# Designing a minibinder against an OCRE domain-containing protein

The target is an OCRE domain-containing protein from Prymnesiophyceae, or possibly one domain of it.

Target sequence: MPAERCFCAAARPPAQRCIDTIYAALVDAKEAAAVATPSETFEPSLDADGKILLELGEKGQYGLEALPDGRVLLFSPLIGPRYYDWDAENEWFYDKADGHLLVELLVRELMHITSVCVNL

Starting binder sequence: QSREERALERLKQFLIENFQKFLKTGEYDREDLINAIVEVFTEFGFDPDEIRRIIRDLRSITDPIDFFVYLFYLYYKLYRHYRRRRRRQQ

Folding the sequences together gives this model.
């Protein structure tokens, strides 16, 4: 990779890196879901503003976006909107109310309602 | 990479593989999964009383999806515990 692209990637805000990482994992999970549960809707997309939309058909939809203040906003069909803060010491996004990680919530909720295991 | 970090990575992969096997075949070995998670809790030095409660809770779950969801809850509990302790000790 060009050195400038590597530096730019390493300098991206944590929320955007988180969104990119989650999106890549959802795309990988869609490929696995197409084999395991081909009749179920599992359609991730990334819009022009860098927001993730995960369509699950009748089960609803997830949304994730990086906020200007550096947080990540999650829209979950099960629990509604949740804000995740960056923990620079541990390098993860977490919910201040209960201490659980954004990626933890996604893995557990998606496994429960879609039977898809996202590798996060 | 520390020994604990390798143990977490092996546990995660083991859980994923068994969940995928369950989806494909309907089969999973509950005791093997319980033993795997308990070994990591033991290695991380968790209180034996807490480990006994974890085992009891896992054995009480009859639905396979709920069982795997709880295993991943436990995995992230171990992950957070390890990362926080390692960062503080630096």
């Amino acid at each position: 990779m060009p050195a400038e692209r590597c530096f730019c990637a390493a300098a991206r805000p944590p929320a955007q890196r988180c969104i990119d990482t989650i999106y890549a994992a959802l795309v990988d999970a869609k490929e696995a879901a197409a084999v395991a549960t081909p009749s179920e809707t599992f359609e991730p997309s990334l819009d022009a503003d860098g927001k993730i939309l995960l369509e699950l058909g009748e089960k609803g939809q997830y949304g994730l976006e990086a906020l200007p203040d550096g947080r990540v906003l999650l829209f979950s069909p099960l629990i509604g909107p949740r804000y995740y803060d960056w923990d620079a010491e541990n390098e993860w996004f977490y919910d201040k109310a209960d201490g659980h990680l954004l990626v933890e919530l996604l893995v557990r909720e998606l496994m429960h309602i879609t039977s898809v295991c996202v590798n996060l | 990479q520390s020994r604990e970090e390798r143990a977490l990575e092996r546990l995660k992969q083991f859980l994923i593989e068994n969940f995928q096997k369950f989806l494909k075949t309907g089969e999973y070995d509950r005791e093997d999964l319980i033993n795997a998670i308990v070994e990591v809790f033991t290695e991380f030095g968790f209180d034996p009383d807490e480990i006994r409660r974890i085992i009891r809770d896992l054995r009480s779950i009859t639905d396979p999806i709920d069982f795997f969801v709880y295993l991943f809850y436990l995995y992230y509990k171990l992950y957070r515990h390890y990362r926080r302790r390692r960062r503080r000790q630096q």

All structures and binding effects described here are computed predictions, not laboratory measurements.

## 1. Positions 23 and 87

Problem: Binder Leu23, in helix 1, rests on target Ser115. Binder Arg87, in helix 4, hydrogen-bonds to the target's Glu89 backbone and forms a salt bridge with Glu91. What follows from changing leucine 23 to phenylalanine and arginine 87 to proline?

Solution: The variant falls far behind the starting design in the prediction, with no reliable placement on the target. Proline may disrupt the helix end, but the bulkier phenylalanine could also be responsible.

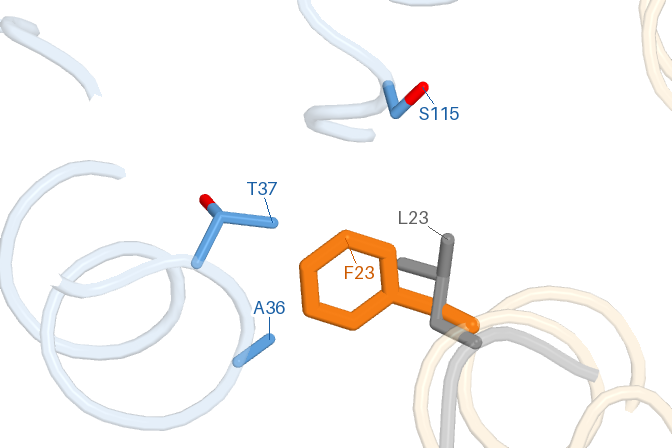
Leucine 23 to phenylalanine, overlaid on the earlier pose, with the old side chain gray, the new one orange and target Ala36, Thr37 and Ser115 blue. Here and below, any dashes link polar atoms that lie close in one sampled model; the text goes by what most predictions agree on, which may be fewer bonds.

## 2. Position 69

Problem: In binder helix 4, Val69 lies against target Arg108 and Met111. How does valine 69 to methionine fare?

Solution: It greatly underperforms in silico, and no convincing complex forms. A long, flexible side chain may suit this spot less well than a branched one.

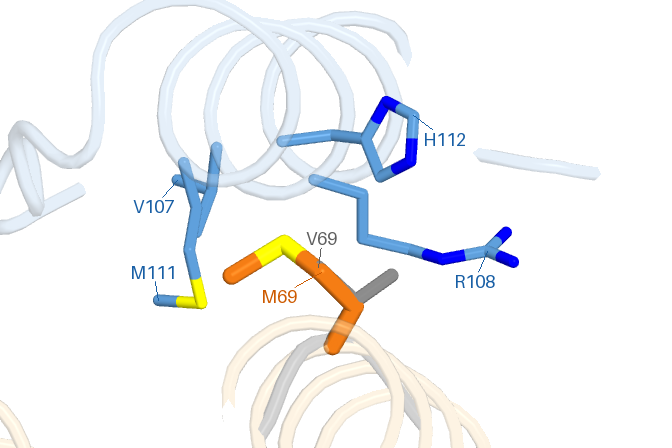
Valine 69 to methionine, overlaid on the earlier pose beside target Val107, Arg108, Met111 and His112.

## 3. Position 72

Problem: Binder Phe72, in helix 4, meets target Val107, Met111 and Cys117. What does phenylalanine 72 to valine do?

Solution: The modelled interaction gets stronger, and this variant becomes the running best. Valine touches target Val107, Arg108 and Met111, while binder Phe68 now reaches Met111 too. A smaller hydrophobic group probably lets the helices settle together more comfortably.

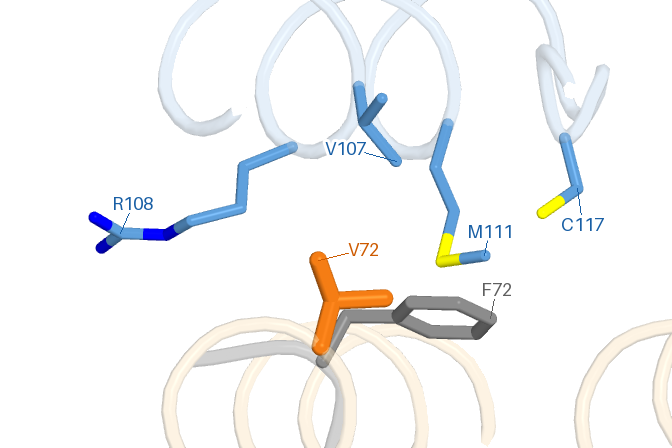
Phenylalanine 72 to valine, with target Val107, Arg108, Met111 and Cys117.

## 4. Position 76

Problem: Binder Tyr76, in helix 4, covers target Val103, Glu104 and Val107 and hydrogen-bonds to the Leu120 backbone. What happens with tyrosine 76 to arginine?

Solution: The variant comes out far behind in the prediction and has no dependable binding arrangement. Arginine could in principle pair with the glutamate, but it probably replaces the ring poorly against the valines.

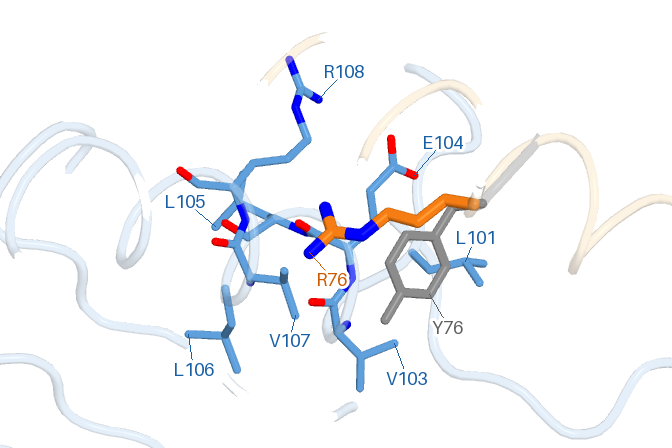
Tyrosine 76 to arginine, overlaid on the earlier pose near target Val103, Glu104 and Val107.

## 5. Position 65

Problem: Binder Ile65, in helix 4, leans on target His112. What is the effect of isoleucine 65 to histidine?

Solution: The modelled interaction gets much weaker. The new histidine hydrogen-bonds to target Ser115 but gives up the His112 contact, suggesting that nonpolar packing is worth more here than a polar bond.

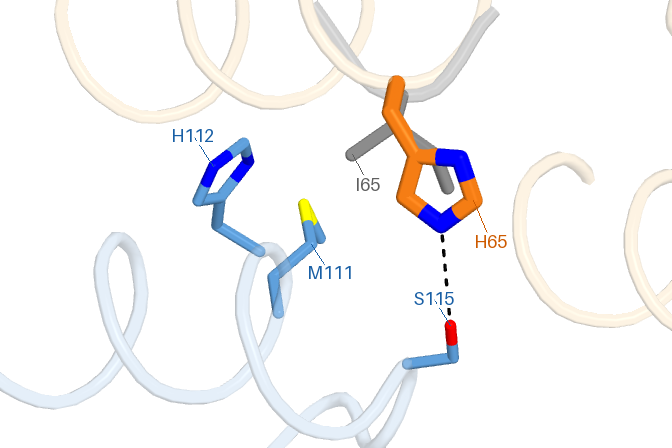
Isoleucine 65 to histidine, with target Met111, His112 and Ser115.

## 6. Position 83

Problem: Late in helix 4, binder Arg83 hydrogen-bonds to the target backbone at Asn90 and Glu91 and lies on Trp92. How does arginine 83 to glutamine compare?

Solution: The prediction is essentially unchanged, so arginine stays. Glutamine still bonds to target Asn90 and touches Trp92, which suggests that the positive charge is dispensable.

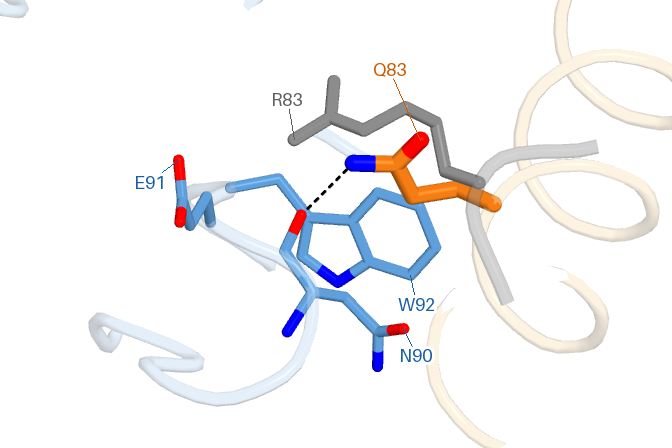
Arginine 83 to glutamine, with target Asn90, Glu91 and Trp92.

## 7. Positions 16, 65 and 69

Problem: Binder Ile16, in helix 1, touches target Asn119. In helix 4, Ile65 meets target His112, and Val69 meets target Arg108 and Met111. What comes of isoleucine 16 to arginine, isoleucine 65 to methionine and valine 69 to leucine?

Solution: The variant outperforms the running best in silico, and all three substitutions carry forward. Arg16 keeps target Asn119 and adds Cys117, hydrogen-bonding to its backbone. Met65 and Leu69 both touch target Met111 and His112, and Leu69 holds target Arg108 by packing and a backbone hydrogen bond. Binder Phe68 and Val72 lose target Met111 and Val107, respectively. Fuller packing may explain the gain, though no substitution can be credited alone.

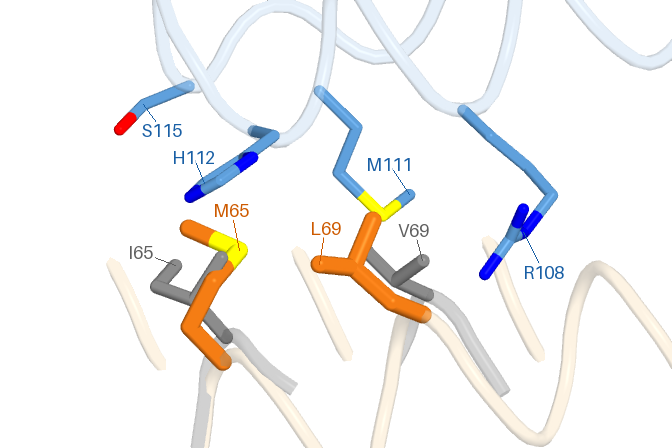
Valine 69 to leucine and isoleucine 65 to methionine, with target Arg108, Met111, His112 and Ser115.

## 8. Position 80

Problem: Binder Arg80, in helix 4, lies along target Trp92 and Leu101 and forms a salt bridge with Glu104. Where does arginine 80 to tyrosine lead?

Solution: It underperforms by a wide margin in silico. Tyrosine retains the packing and hydrogen-bonds to target Glu104 and the Leu101 backbone, so the missing charge pair is the likely cost.

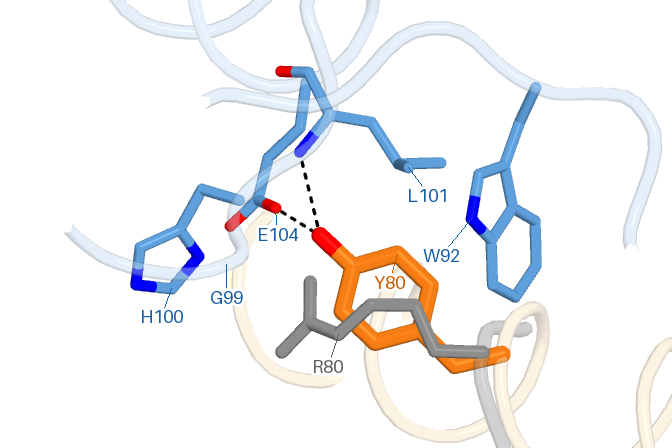
Arginine 80 to tyrosine, with target Trp92, Leu101 and Glu104.

## 9. Positions 23 and 73

Problem: Binder Leu23 touches target Ser115, while binder Tyr73, in helix 4, rests against target His100 and Arg108. What do leucine 23 to valine and tyrosine 73 to serine do together?

Solution: The pair comes out ahead in the prediction and joins the running best. Val23 reaches target Ala36 as well as Ser115, Ser73 hydrogen-bonds to target Arg108, and binder Phe19 gains target Val116. Smaller side chains may allow a closer fit, but their separate contributions are unknown.

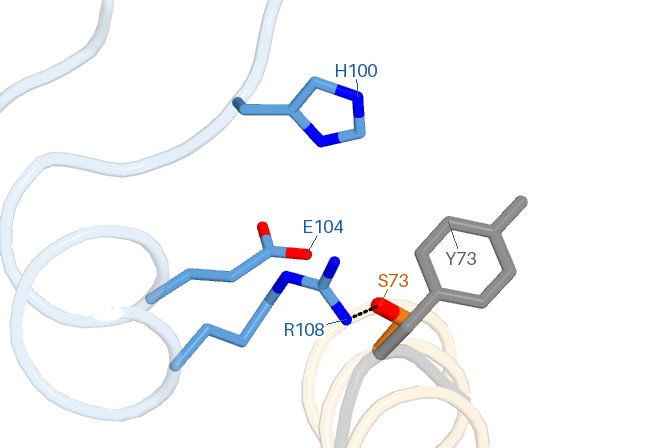
Tyrosine 73 to serine, with target His100, Glu104 and Arg108.

## 10. Positions 76 and 80

Problem: Binder Tyr76 spans target Val103, Glu104, Val107 and the Leu120 backbone, and binder Arg80 pairs with that same glutamate. How do tyrosine 76 to tryptophan and arginine 80 to tyrosine fare?

Solution: The modelled interaction gets weaker. Trp76 touches target Leu101, Val103, Glu104 and Leu120 but loses Val107 and the backbone bond. Tyr80 again trades the salt bridge for hydrogen bonds, and binder Val72 and Ser73 release target Arg108. Tyr80 was harmful alone, so tryptophan's own effect is uncertain.

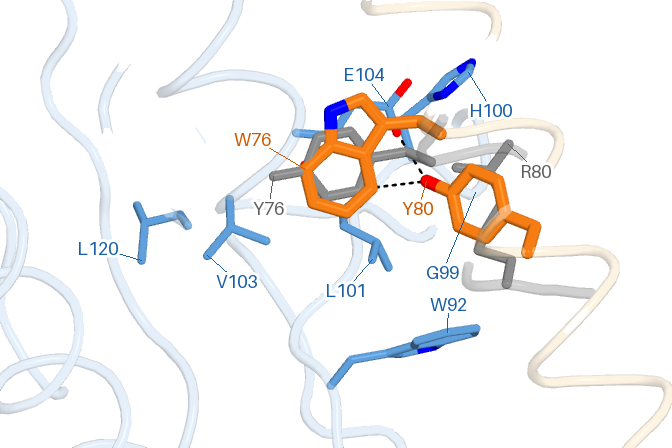
Arginine 80 to tyrosine and tyrosine 76 to tryptophan, with target Trp92, Leu101, Val103, Glu104 and Leu120.

## 11. Positions 19, 76 and 80

Problem: Binder Phe19, in helix 1, sits among target Met111, Ser115, Val116 and Cys117, while binder Tyr76 and Arg80 share target Glu104. What results from phenylalanine 19 to tyrosine, tyrosine 76 to methionine and arginine 80 to glutamate?

Solution: This variant lands far behind in the prediction, without a credible docked position. Repulsion between Glu80 and target Glu104 is plausible, although either ring substitution could contribute.

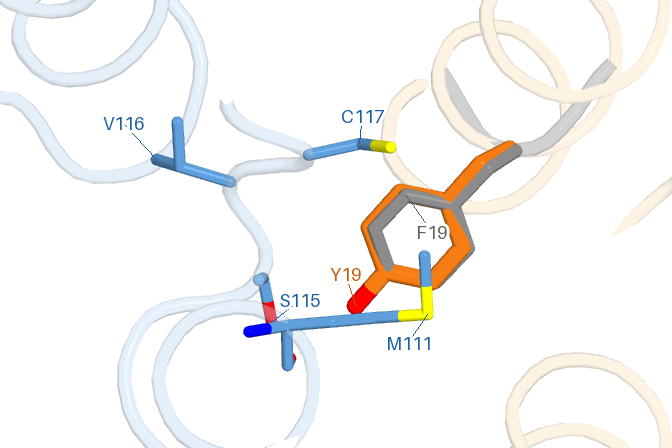
Phenylalanine 19 to tyrosine, overlaid on the earlier pose beside target Met111, Ser115, Val116 and Cys117.

## 12. Positions 20 and 80

Problem: Binder Gln20, in helix 1, grazes target Ala32, and binder Arg80 engages target Trp92, Leu101 and Glu104. What about glutamine 20 to tyrosine with arginine 80 to tryptophan?

Solution: The modelled interaction becomes far weaker. The binder shifts, Tyr20 finds no lasting partner, and Trp80 only brushes target Asp98. Binder Gln13, Phe19 and Leu69 also lose contacts. Removing the salt bridge probably helps to unseat the binder.

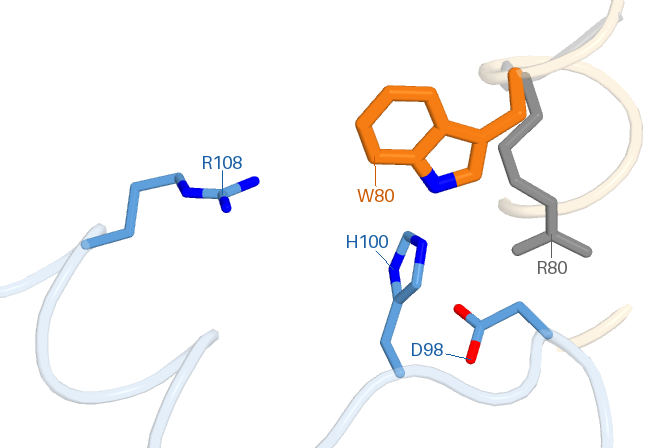
Arginine 80 to tryptophan, with the old binder overlaid on the new pose near target Asp98, His100 and Arg108.

## 13. Positions 12, 72 and 84

Problem: Binder Lys12, in helix 1, hydrogen-bonds to target Asn119 and the Leu120 backbone. In helix 4, Val72 meets target Val107, Arg108 and Met111, and Arg84 meets target Trp92. What follows from lysine 12 to isoleucine, valine 72 to methionine and arginine 84 to serine?

Solution: The combination underperforms in silico. Ile12 makes no stable contact, Met72 keeps valine's partners, and Ser84 merely skims target Asn90 and Trp92. Binder Arg16 moves its hydrogen bond from target Cys117 to Asn119. The lost lysine bonds are one likely cause, though not an isolated one.

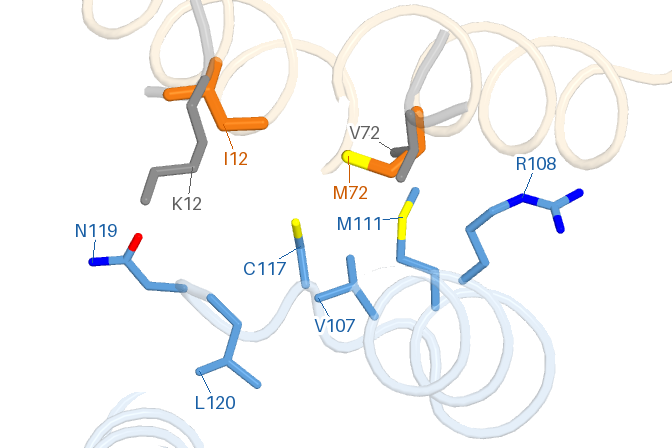
Valine 72 to methionine and lysine 12 to isoleucine, with target Val107, Arg108, Met111, Asn119 and Leu120.

## 14. Position 42

Problem: Binder Thr42, in helix 2, has no consistent contact with the target. What does threonine 42 to lysine change?

Solution: The variant comes out about level in the prediction and is not kept. Lysine also finds no partner, as expected away from the interface.

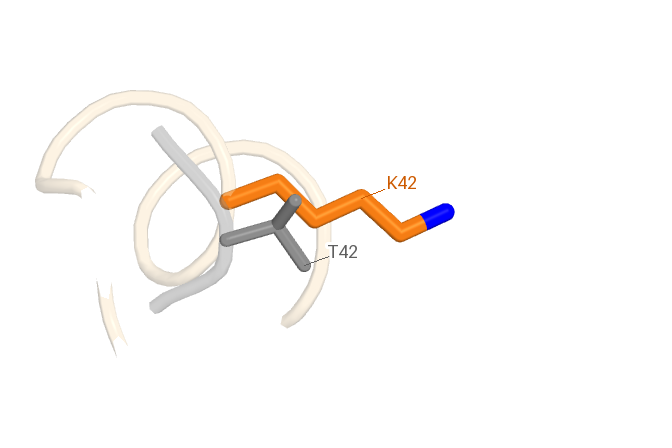
Threonine 42 to lysine, with no target residue near enough to draw.

## 15. Positions 13, 19 and 79

Problem: In binder helix 1, Gln13 hydrogen-bonds to target Asn119, and Phe19 covers the patch around target Met111 and Cys117. In helix 4, Tyr79 touches target Trp92 and Leu101. How do glutamine 13 to glutamate, phenylalanine 19 to serine and tyrosine 79 to leucine perform?

Solution: They come out behind in the prediction. Glu13 and Leu79 disengage, Ser19 scarcely reaches the patch, and binder Met65 loses target His112, although binder Phe68 regains target Met111. Lost aromatic packing may account for much of the decline.

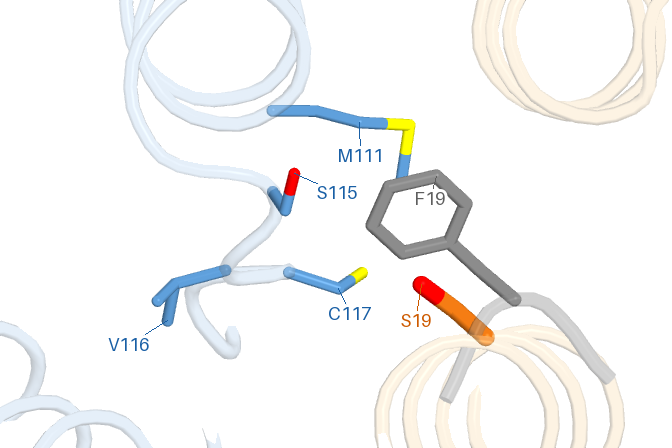
Phenylalanine 19 to serine, with target Met111, Ser115, Val116 and Cys117.

## 16. Positions 19 and 73

Problem: Binder Phe19 contacts target Met111 and Ser115 through Cys117, and binder Ser73 bonds to target Arg108. What happens with phenylalanine 19 to isoleucine and serine 73 to asparagine?

Solution: In silico the variant underperforms severely, leaving its placement unresolved. Isoleucine may fail to fill the ring's space, or asparagine may fit poorly; there are no trustworthy contacts to settle the matter.

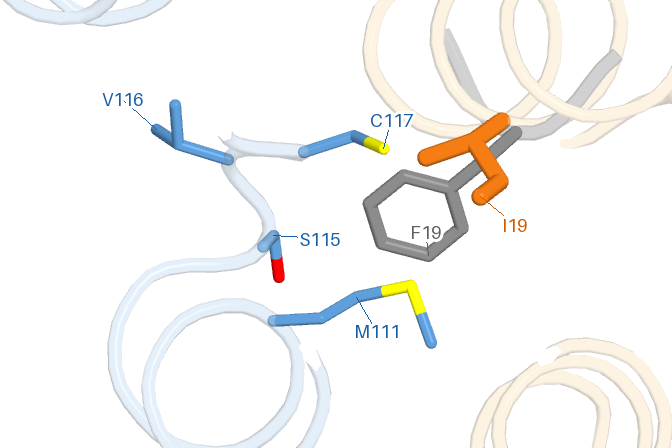
Phenylalanine 19 to isoleucine, overlaid on the earlier pose beside target Met111, Ser115, Val116 and Cys117.

## 17. Position 84

Problem: Binder Arg84 rests on target Trp92. What is the effect of arginine 84 to isoleucine?

Solution: The modelled interaction holds roughly steady, and arginine remains. Isoleucine touches the same ring, so a hydrocarbon surface seems sufficient here.

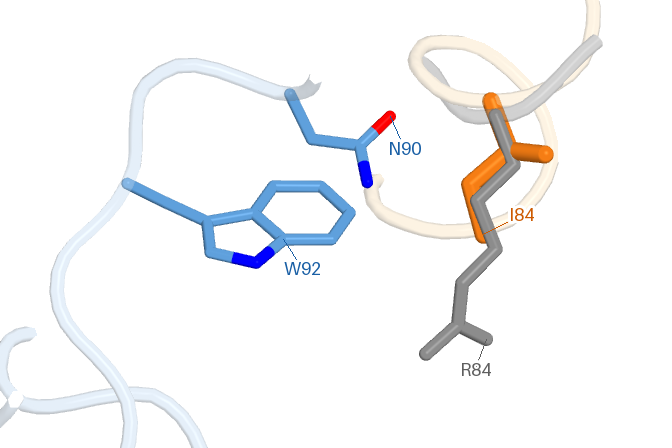
Arginine 84 to isoleucine, with target Asn90 and Trp92.

## 18. Positions 16 and 79

Problem: Binder Arg16 touches target Asn119 and bonds to the Cys117 backbone, while binder Tyr79 lies on target Trp92 and Leu101. How do arginine 16 to threonine and tyrosine 79 to phenylalanine compare?

Solution: They roughly match the running best in silico and are not adopted. Thr16 keeps only the packing against target Cys117, binder Gln13 loses its bond to target Asn119, and Phe79 keeps tyrosine's partners. Neither the arginine's hydrogen bond nor the tyrosine's hydroxyl appears essential.

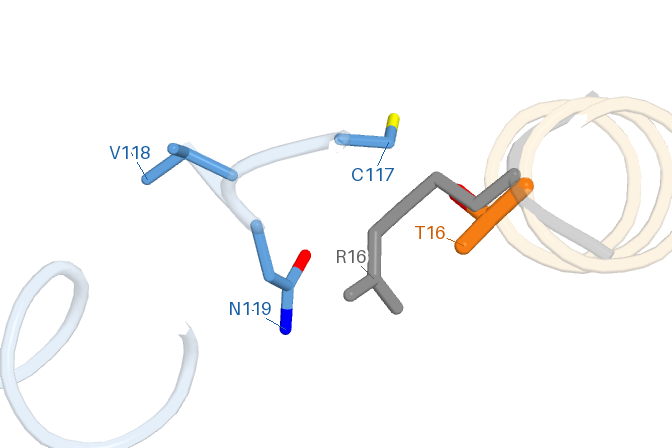
Arginine 16 to threonine, with target Cys117, Val118 and Asn119.

## 19. Positions 16, 20 and 76

Problem: Binder Arg16 meets target Cys117 and Asn119, binder Gln20 lightly contacts target Ala32, and binder Tyr76 spans target Val103, Glu104, Val107 and Leu120. What comes of arginine 16 to isoleucine, glutamine 20 to methionine and tyrosine 76 to lysine?

Solution: The prediction puts the variant far behind, with no well-defined complex. Earlier designs accommodate Ile16, whereas arginine alone at position 76 is very damaging, so Lys76 is the likeliest cause.

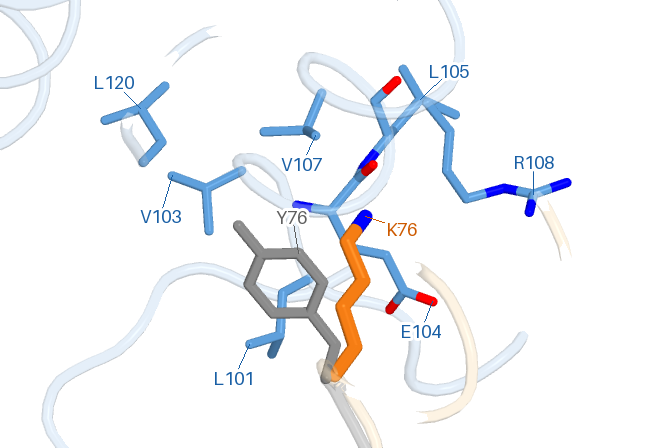
Tyrosine 76 to lysine, overlaid on the earlier pose near target Val103, Glu104, Val107 and Leu120.

## What this target wants from a binder

The best design overall is variant 9, which comes out far ahead of the start and has a confidently predicted interface. It carries isoleucine 16 to arginine, leucine 23 to valine, isoleucine 65 to methionine, valine 69 to leucine, phenylalanine 72 to valine and tyrosine 73 to serine.

Final binder sequence: QSREERALERLKQFLRENFQKFVKTGEYDREDLINAIVEVFTEFGFDPDEIRRIIRDLRSITDPMDFFLYLVSLYYKLYRHYRRRRRRQQ

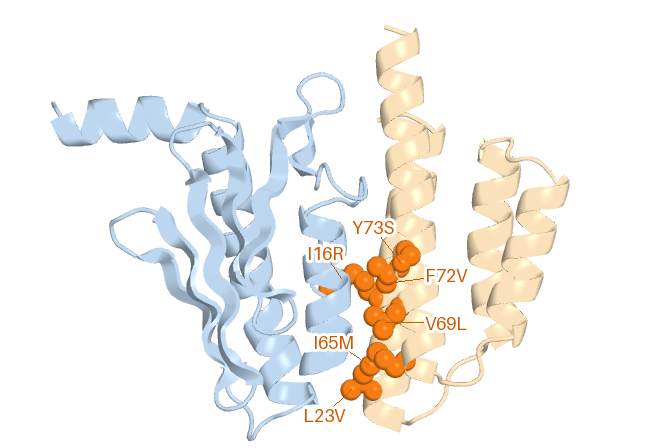
The final complex, with the target pale blue, the binder pale orange and side chains that differ from the start as orange spheres.

Along binder helix 4, the predictions favor nonpolar Met65, Leu69 and a compact Val72 against target Val107, Arg108, Met111 and His112. They also favor Tyr76 over the target's valines and Arg80 opposite target Glu104. In helix 1, they appear to prefer Phe19 beside target Met111 and Cys117, with the hydrogen-bond donors Lys12 and Gln13 near target Asn119. The smaller binder residues Val23 and Ser73 are favored as a pair.

Around target Trp92 there is more latitude: the binder tolerates phenylalanine at 79, glutamine at 83 or isoleucine at 84. The predictions disfavor a positive charge at 76, replacing Arg80, histidine at 65 and, at least in the starting design, methionine at 69. Replacing Phe19 or placing proline at 87 also looks risky, though that evidence comes only from combined substitutions.